# Dressing a Strand and a Helix: Binder Edits Against Coatomer Subunit Zeta

Picture an aspartate on a helix, surrounded by leucines: one negative charge in a greasy neighborhood. A binder landing here had to satisfy both. The target was coatomer subunit zeta from a Basidiomycota fungus, part of the coat on vesicles that move cargo inside cells.

Target sequence: MNLSLYTVTAFLILDTDGHRVLAKYYHPASHPQGESKKLLALKEQRAFEKGLWQKTKKAGGDIILYDSNLAVYKHSLDLIFYVIGDPSENELMLNSALVAFSDALHLLLRNQVEKRGVLENLDLVLLCLDETIDDGIIIETDSTTIASRIGVFVFMYRDD

The binder was a minibinder, a small designed protein of 76 residues.

Starting binder sequence: MPDPDTIETFALFNPDGDVILEVDAEGRPDRVVAQLARAEAFGKRRSADVELVPVDPDEWEIYVDGKLRARIRVLR

Predicted starting complex, target first:
């Protein structure tokens, strides 16, 4: 791809038992040339997630190629975060997005970056994700910037 | 204490019918749906004129400024 856009096929949060907590699959229009495999149906998504989890649950690694997808991943307490891209994508940029999201979320949720904290703050998690990856395009890799943008929302609009 | 078999899959659909987000969560569906609607409404600094309309025991519509922006469905 001659455009200098960094694209994401999916973002996943699984628990350490491999159950989905959150999944966002970006549509093929965001990857017209890089699409070698489509994750369109829920049934196929869950099969992909199960297989991905089986390869990443105890690897201690941070990147694999699985089912024609490049996956960067990070364990955090009882969760595993994944950024999924085309095999031709820049793995350093995928990892930068993952780290930026993780660090921003840690700032926003403080000590509650685990399954309960994510499920109790789904709105913040989703806003944080959208500030990092917009319609499958990585738009921000500075975690402080991401957290700052969401922090204004929390102060102004959240009623807790 | 909720039983693990009370975990539900919530799916968010764009107006074209594509699934854009899925969450497996336990707890009251109305609380989960409210969080999803809040994120959809305030994402990218959108207007606060948001209406969450239940249309089925397992389905909701989210309107922002009078326009349908998303649907939420519990999948089984």
């Amino acid at each position: 791809m001659n455009l200098s856009l960094y694209t994401v096929t999916a973002f996943l949060i699984l628990d350490t038992d491999g159950h989905r907590v959150l999944a966002k699959y970006y549509h093929p229009a965001s990857h017209p040339q890089g699409e070698s495999k489509k994750l369109l149906a829920l049934k196929e998504q869950r099969a992909f997630e199960k297989g991905l989890w089986q390869k990443t649950k105890k690897a201690g690694g941070d990147i694999i190629l699985y089912d024609s997808n490049l996956a960067v991943y990070k364990h955090s307490l009882d969760l595993i975060f994944y950024v999924i891209g085309d095999p031709s994508e820049n793995e350093l940029m995928l990892n930068s997005a993952l780290v930026a999201f993780s660090d921003a979320l840690h700032l926003l949720l403080r000590n509650q970056v685990e399954k309960r904290g994510v499920l109790e703050n789904l709105d913040l998690v989703l806003l944080c994700l959208d500030e990092t990856i917009d319609d499958g395009i990585i738009i921000e890799t500075d975690s402080t910037t991401i957290a700052s943008r969401i922090g204004v929302f929390v102060f102004m609009y959240r009623d807790d | 204490m909720p039983d693990p078999d009370t975990i539900e899959t919530f799916a968010l659909f764009n107006p074209d019918g594509d699934v854009i987000l899925e969450v497996d969560a336990e707890g009251r569906p109305d609380r989960v749906v409210a969080q999803l609607a809040r994120a959809e409404a305030f994402g990218k600094r959108r207007s606060a004129d948001v209406e969450l309309v239940p249309v089925d025991p397992d389905e909701w519509e989210i309107y922002v400024d009078g326009k349908l922006r998303a649907r939420i469905r519990v999948l089984r």

Everything here, structures and binding outcomes alike, was computed, not measured in a laboratory.

That aspartate was target Asp123, with Leu119, Leu122, Leu126 and Leu127 nearby. Next door ran a target strand, Arg20 to Tyr25. In the starting model, binder strand 2 (Leu21 to Asp24) paired with the target strand, while binder helix 1 (Gln35, Arg38, Ala39, Phe42) lay on the target helix. Each variant below was built on the running best, the best design so far.

## Leu21→Ala/Arg38→Tyr

In the Leu21→Ala/Arg38→Tyr variant, the predicted bond with the target was weaker than in the running best, here the starting design. Leu21, on strand 2, had packed against target Leu22, Lys24 and Leu126. Arg38, on helix 1, had formed a salt bridge with Asp123, though it also sat near the like charge of Arg158. Neither new side chain settled into a dependable modeled position. Alanine offers less greasy surface and tyrosine has no positive charge, so either loss may have contributed. The starting design carried forward.

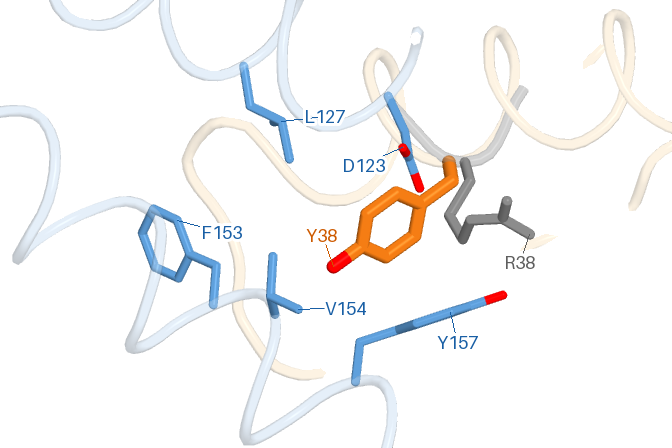
Close-up of Arg38→Tyr with target residues Asp123, Leu127, Phe153, Val154 and Tyr157; old side chain gray, new one orange, target residues blue. These views use one predicted model apiece and draw its polar contacts as dashes; only those that persist from model to model count as bonds in the text.

## Arg38→Trp/Arg45→Ile

It seemed that the Arg38→Trp/Arg45→Ile variant would bind the target less strongly than the running best. Trp38 did find partners, packing on target Asp123, Leu127, Val154 and Tyr157, but the salt bridge with Asp123 was gone. Position 45, also on helix 1, had no steady target contact before or after. Elsewhere, Gln35 lost a hydrogen bond to the backbone of Leu122, and binder Arg46 gained a salt bridge with target Glu131. Perhaps the extra aromatic packing did not repay the lost charge pairing. The starting design stayed in place.

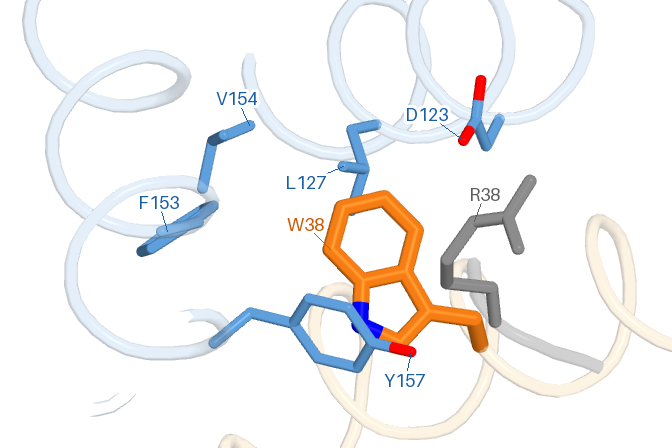
Close-up of Arg38→Trp with target residues Asp123, Leu127, Phe153, Val154 and Tyr157.

## Ile20→Asp/Ala39→Ile

The modeled complex suggested that Ile20→Asp/Ala39→Ile, versus the running best, loosened binding to the target. Ile20, on strand 2, had only grazed target Lys24 and Tyr25. Ala39, on helix 1, had nestled against Asp123 and Leu126. Neither replacement could be placed with confidence. The bulkier isoleucine may have crowded the helix contact, but the aspartate arrived with it, so the blame cannot be divided. The running best was unchanged.

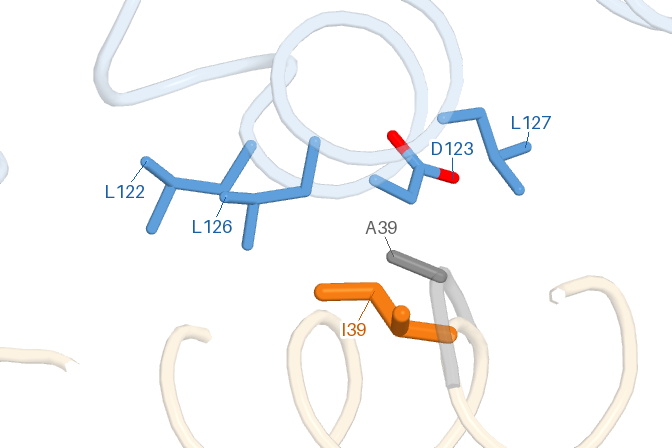
Close-up of Ala39→Ile with target residues Leu122, Asp123, Leu126 and Leu127.

## Thr9→Val

Entry: Thr9→Val, binder against the target, a predicted regression from the running best. Thr9, on strand 1, had hydrogen-bonded to target Arg46. Valine is similar in size but its side chain cannot form hydrogen bonds, which probably explains the loss, although its modeled position was uncertain. This edit stood alone, so the result belongs to it. Thr9 was kept.

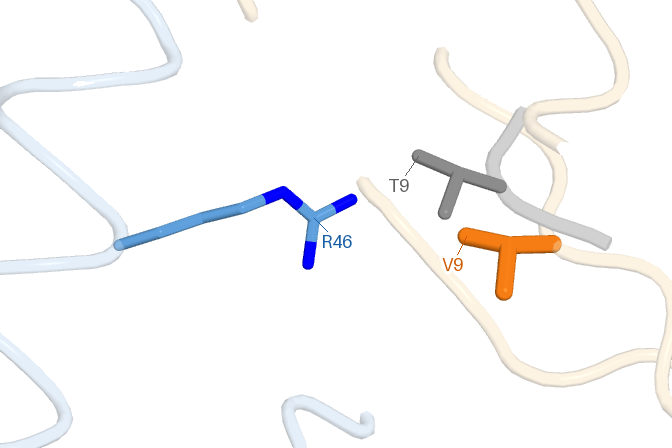
Close-up of Thr9→Val with target residue Arg46.

## Ala39→Val/Leu75→Phe

For the binder in complex with the target, the Ala39→Val/Leu75→Phe variant was predicted to be a strongly affinity-reducing change. Ala39 had packed on Asp123 and Leu126; Leu75, in a loop near the binder's end, had packed on target Leu42. Neither new side chain had a trustworthy pose. Both were larger than what they replaced, so crowding is a plausible reason, but at which position remains open. Both original residues stayed.

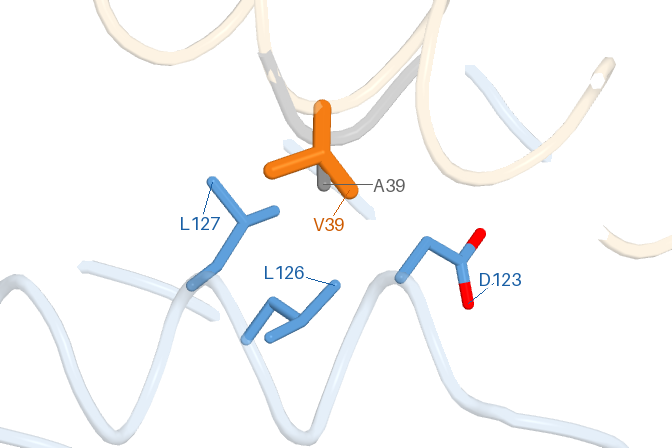
Close-up of Ala39→Val with target residues Asp123, Leu126 and Leu127.

## Gln35→Ile

Computed for Gln35→Ile: much weaker binding to the target. On helix 1, the side chain of Gln35 had hydrogen-bonded to the backbone of target Leu119 and Leu122, while also packing on Leu122. Isoleucine can pack but cannot make those hydrogen bonds, the likeliest reason for so large a drop from a single edit. Its own placement was unclear. Gln35 remained.

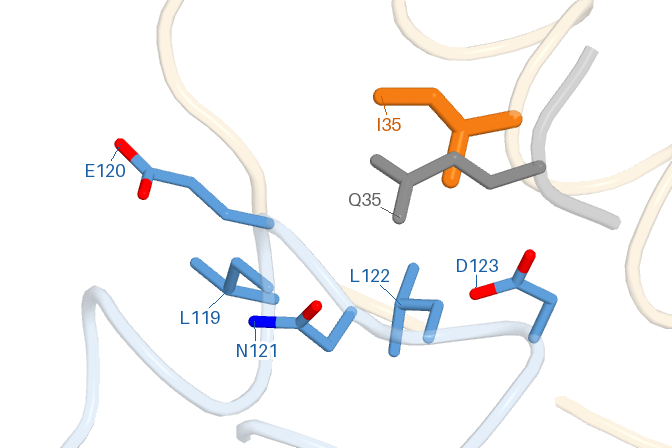
Close-up of Gln35→Ile with target residues Leu119, Glu120, Asn121, Leu122 and Asp123.

## Ile20→Leu/Asp24→Gln

In the Ile20→Leu/Asp24→Gln variant, the predicted bond with the target was weaker than in the running best. Ile20 had made only slight contact with Lys24 and Tyr25. Asp24, on strand 2, had done more: it packed on Arg20, formed a salt bridge with Arg46, and paired through its backbone with Val21. Glutamine is polar but uncharged, so losing the charge pairing may have hurt. Neither new side chain was placed reliably, and the two edits were not separated. The starting design held.

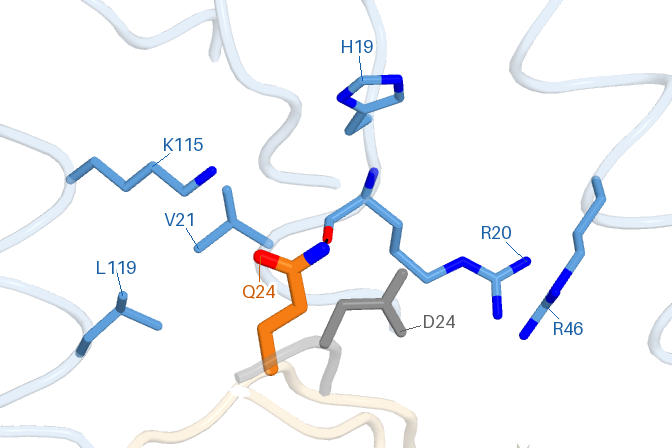
Close-up of Asp24→Gln with target residues His19, Arg20, Val21, Arg46, Lys115 and Leu119.

## Asp24→Glu/Val32→Tyr

It seemed that the Asp24→Glu/Val32→Tyr variant would bind the target less strongly than the running best. Glu24 kept the negative charge, yet only brushed His19, Arg20, Val21 and Leu119; the salt bridge with Arg46 and the backbone bond with Val21 no longer appeared. On helix 1, Val32 had scarcely met Leu122, whereas Tyr32 packed on Leu119 and Leu122. Binder Lys44 also lost its salt bridge with target Asp134. Glutamate's longer side chain may have suited the site less well, though the tyrosine clouds that reading. Again, the running best did not change.

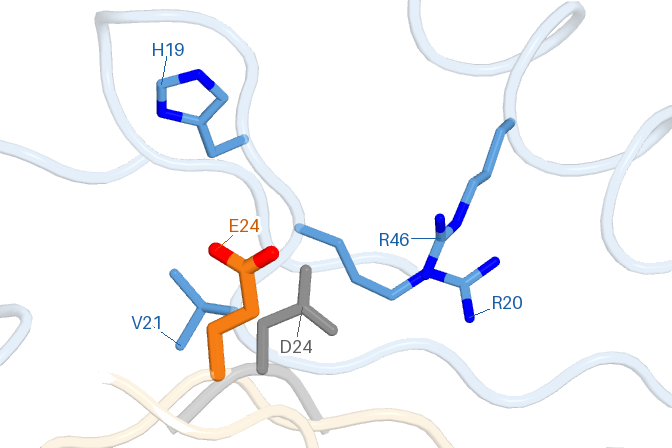
Close-up of Asp24→Glu with target residues His19, Arg20, Val21 and Arg46.

## Ala48→Arg

The modeled complex suggested that Ala48→Arg, versus the running best, tightened binding to the target. Ala48 sat in a loop after helix 1 with no steady target contact. Arg48 reached target Tyr157 and packed on it, and neighboring Arg46 gained a salt bridge with Glu131. A longer side chain probably helped by reaching a partner that alanine could not. Arg48 was carried into the new running best.

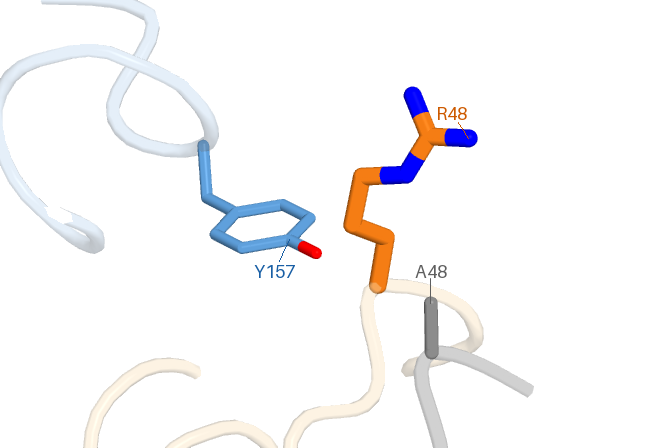
Close-up of Ala48→Arg with target residue Tyr157.

## Val23→Ala/Asp24→Tyr

Entry: Val23→Ala/Asp24→Tyr, binder against the target, a large predicted regression from the running best. Val23, on strand 2, had packed on Leu22 and Leu122; Ala23 only skimmed Val21 and Leu22. Tyr24 packed on Arg20, Val21 and Leu119 and kept the backbone bond with Val21, but Asp24's salt bridge with Arg46 was lost. Less greasy surface and a missing charge could both have mattered. The Arg48 design remained the running best.

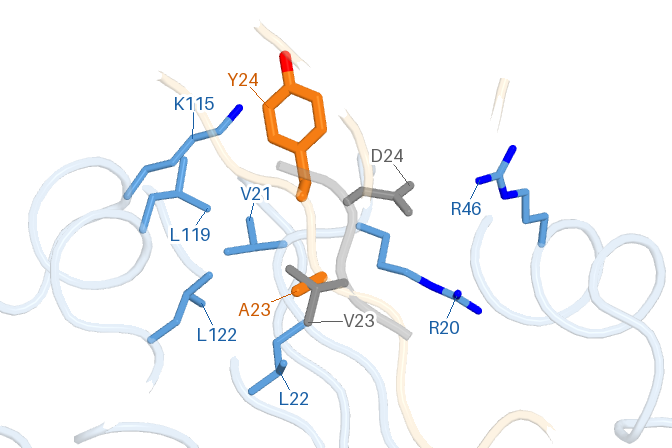
Close-up of Asp24→Tyr and Val23→Ala with target residues Arg20, Val21, Leu22, Arg46, Lys115, Leu119 and Leu122.

## Gln35→Ser/Phe42→Asp

For the binder in complex with the target, the Gln35→Ser/Phe42→Asp variant was predicted to be a strongly affinity-reducing change. In the running best, Gln35's side chain hydrogen-bonded to the backbone of Leu119, Asn121, Leu122 and Asp123. Phe42, further along helix 1, packed on Leu127, Phe153 and Tyr157. Neither replacement had a confident position. Serine is shorter than glutamine, and aspartate puts a charge where a greasy ring had been; either could have done the damage. Both originals stayed.

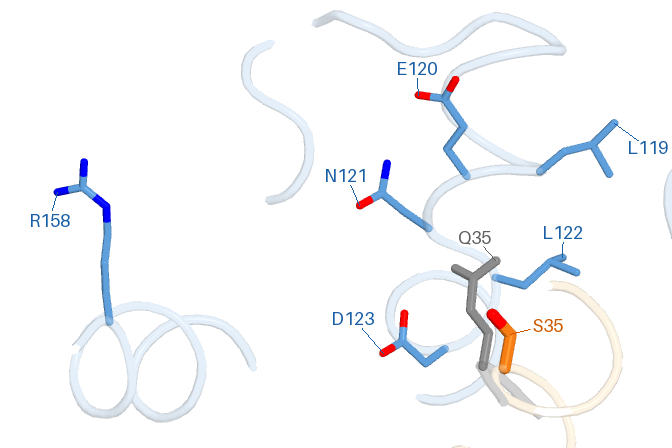
Close-up of Gln35→Ser with target residues Leu119, Glu120, Asn121, Leu122, Asp123 and Arg158.

## Leu21→Tyr/Val74→Ile

Computed for Leu21→Tyr/Val74→Ile: much tighter binding to the target. Leu21 had packed on Lys24 and Leu126 in the running best; Tyr21 packed on both and on Leu22. Position 74, on strand 5, had no steady target contact with either residue. Tyrosine's broad aromatic ring may have covered the mixed surface better, but Val74→Ile came along and its share is unknown. Both edits joined the new running best.

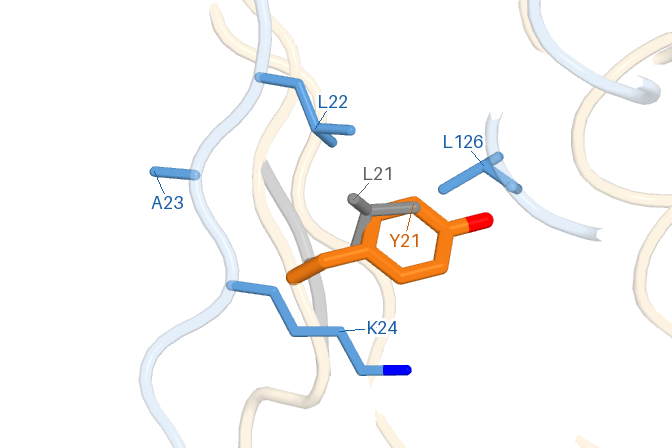
Close-up of Leu21→Tyr with target residues Leu22, Ala23, Lys24 and Leu126.

## Phe42→Trp

In the Phe42→Trp variant, the predicted bond with the target was about as strong as in the running best. Phe42 packed on Leu127 and Tyr157; Trp42 kept those and added Val152 and Phe153. One aromatic replaced another, which fits the similar outcome, though the contacts do not explain why the extra packing brought no gain. Phe42 was retained.

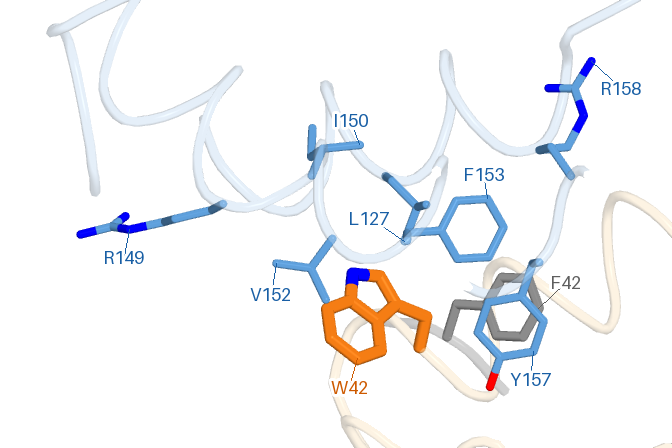
Close-up of Phe42→Trp with target residues Leu127, Arg149, Ile150, Val152, Phe153, Tyr157 and Arg158.

## Glu22→Leu/Lys44→Asn

It seemed that the Glu22→Leu/Lys44→Asn variant would bind the target about as strongly as the running best. Glu22, on strand 2, had a salt bridge with Arg20 and a backbone bond with Ala23. Leu22 kept the backbone bond and packed on Arg20 and Leu42. Asn44 lost Lys44's salt bridge with Asp134, while binder Asp24 gained one with Arg20. These gains and losses may have roughly balanced. Neither edit was carried forward.

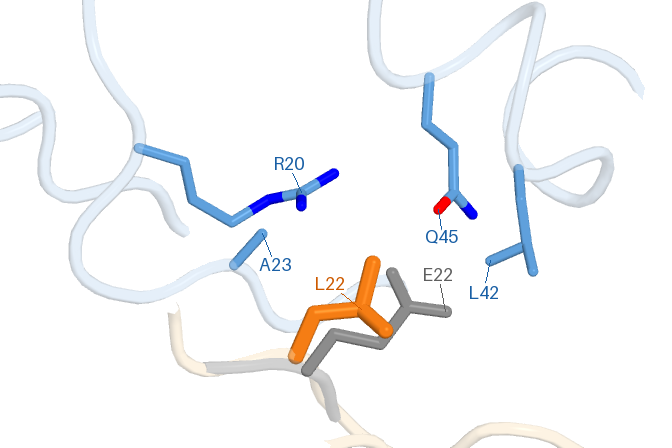
Close-up of Glu22→Leu with target residues Arg20, Ala23, Leu42 and Gln45.

## Phe13→Val/Glu22→Thr

The modeled complex suggested that Phe13→Val/Glu22→Thr, versus the running best, tightened binding to the target. Phe13, on strand 1, had packed on target Lys38; Val13 made no steady contact. Thr22 exchanged the salt bridge with Arg20 for a hydrogen bond and kept the backbone bond with Ala23. Lys44's salt bridge with Asp134 disappeared. Threonine's small polar side chain may suit this strand, but the contacts do not clearly account for the gain, nor say which edit earned it. Both were carried forward.

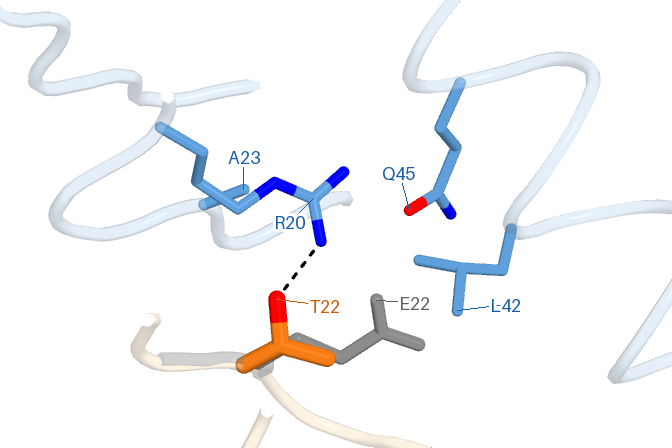
Close-up of Glu22→Thr with target residues Arg20, Ala23, Leu42 and Gln45.

## Ala39→Leu

Entry: Ala39→Leu, binder against the target, a large predicted regression from the running best. Leu39 touched the same residues as Ala39: Asp123, Leu126 and Leu127. Around it, however, Tyr21 lost its packing on Leu22, Gln35 its packing on Asp123, and Arg46 its salt bridge with Glu131. The added bulk probably disturbed its surroundings. Ala39 stayed.

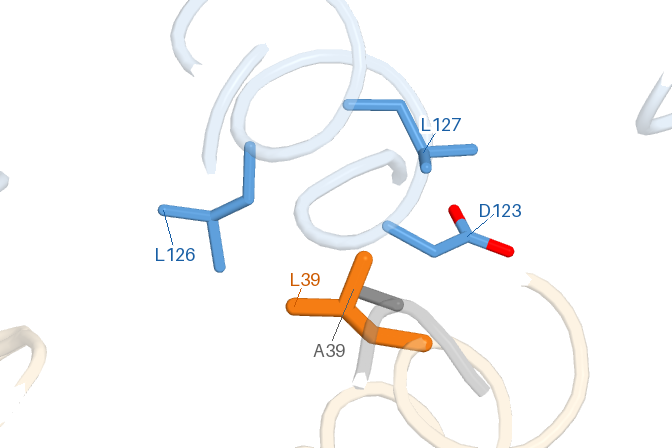
Close-up of Ala39→Leu with target residues Asp123, Leu126 and Leu127.

## The final design

The overall best was therefore the variant that brought in Val13 and Thr22, already carrying Tyr21, Arg48 and Ile74. Its predicted binding was far stronger than the starting design's.

Final binder sequence: MPDPDTIETFALVNPDGDVIYTVDAEGRPDRVVAQLARAEAFGKRRSRDVELVPVDPDEWEIYVDGKLRARIRILR

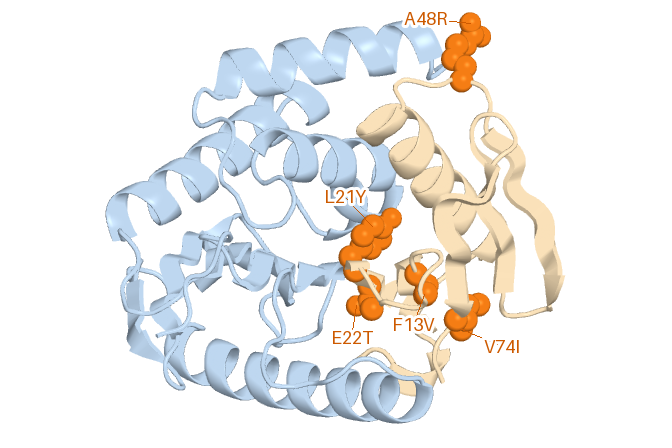
The whole final complex, target pale blue and binder pale orange, with the side chains that differ from the start shown as orange spheres.

## What this target wants from a binder

On helix 1, the predictions favored a glutamine at 35 to hydrogen-bond with the target helix's backbone; isoleucine alone was costly. They favored alanine at 39: leucine alone was costly, and isoleucine and valine fared badly in company. Arginine at 38 can pair with Asp123, and both variants with an uncharged aromatic there fell behind, though each carried a second edit. Position 42 accepted phenylalanine or tryptophan; aspartate appeared only in a poor pair.

On strand 2, a broad aromatic at 21 looked promising, with Val74→Ile sharing the credit. Position 22 tolerated several side chains, and threonine featured in a gain. Aspartate at 24 is the cautious choice: glutamine, glutamate and tyrosine all lost its salt bridge with Arg46, always alongside another edit. Valine at 23 and leucine at 75 were also best left alone, on similarly shared evidence.

At the edges, the predictions favored threonine at 9, to hydrogen-bond with Arg46, and a long arginine at 48, to reach Tyr157. In short, they favored matching the target's charges and backbone, covering its greasy patches, and avoiding bulk where the helices meet closely.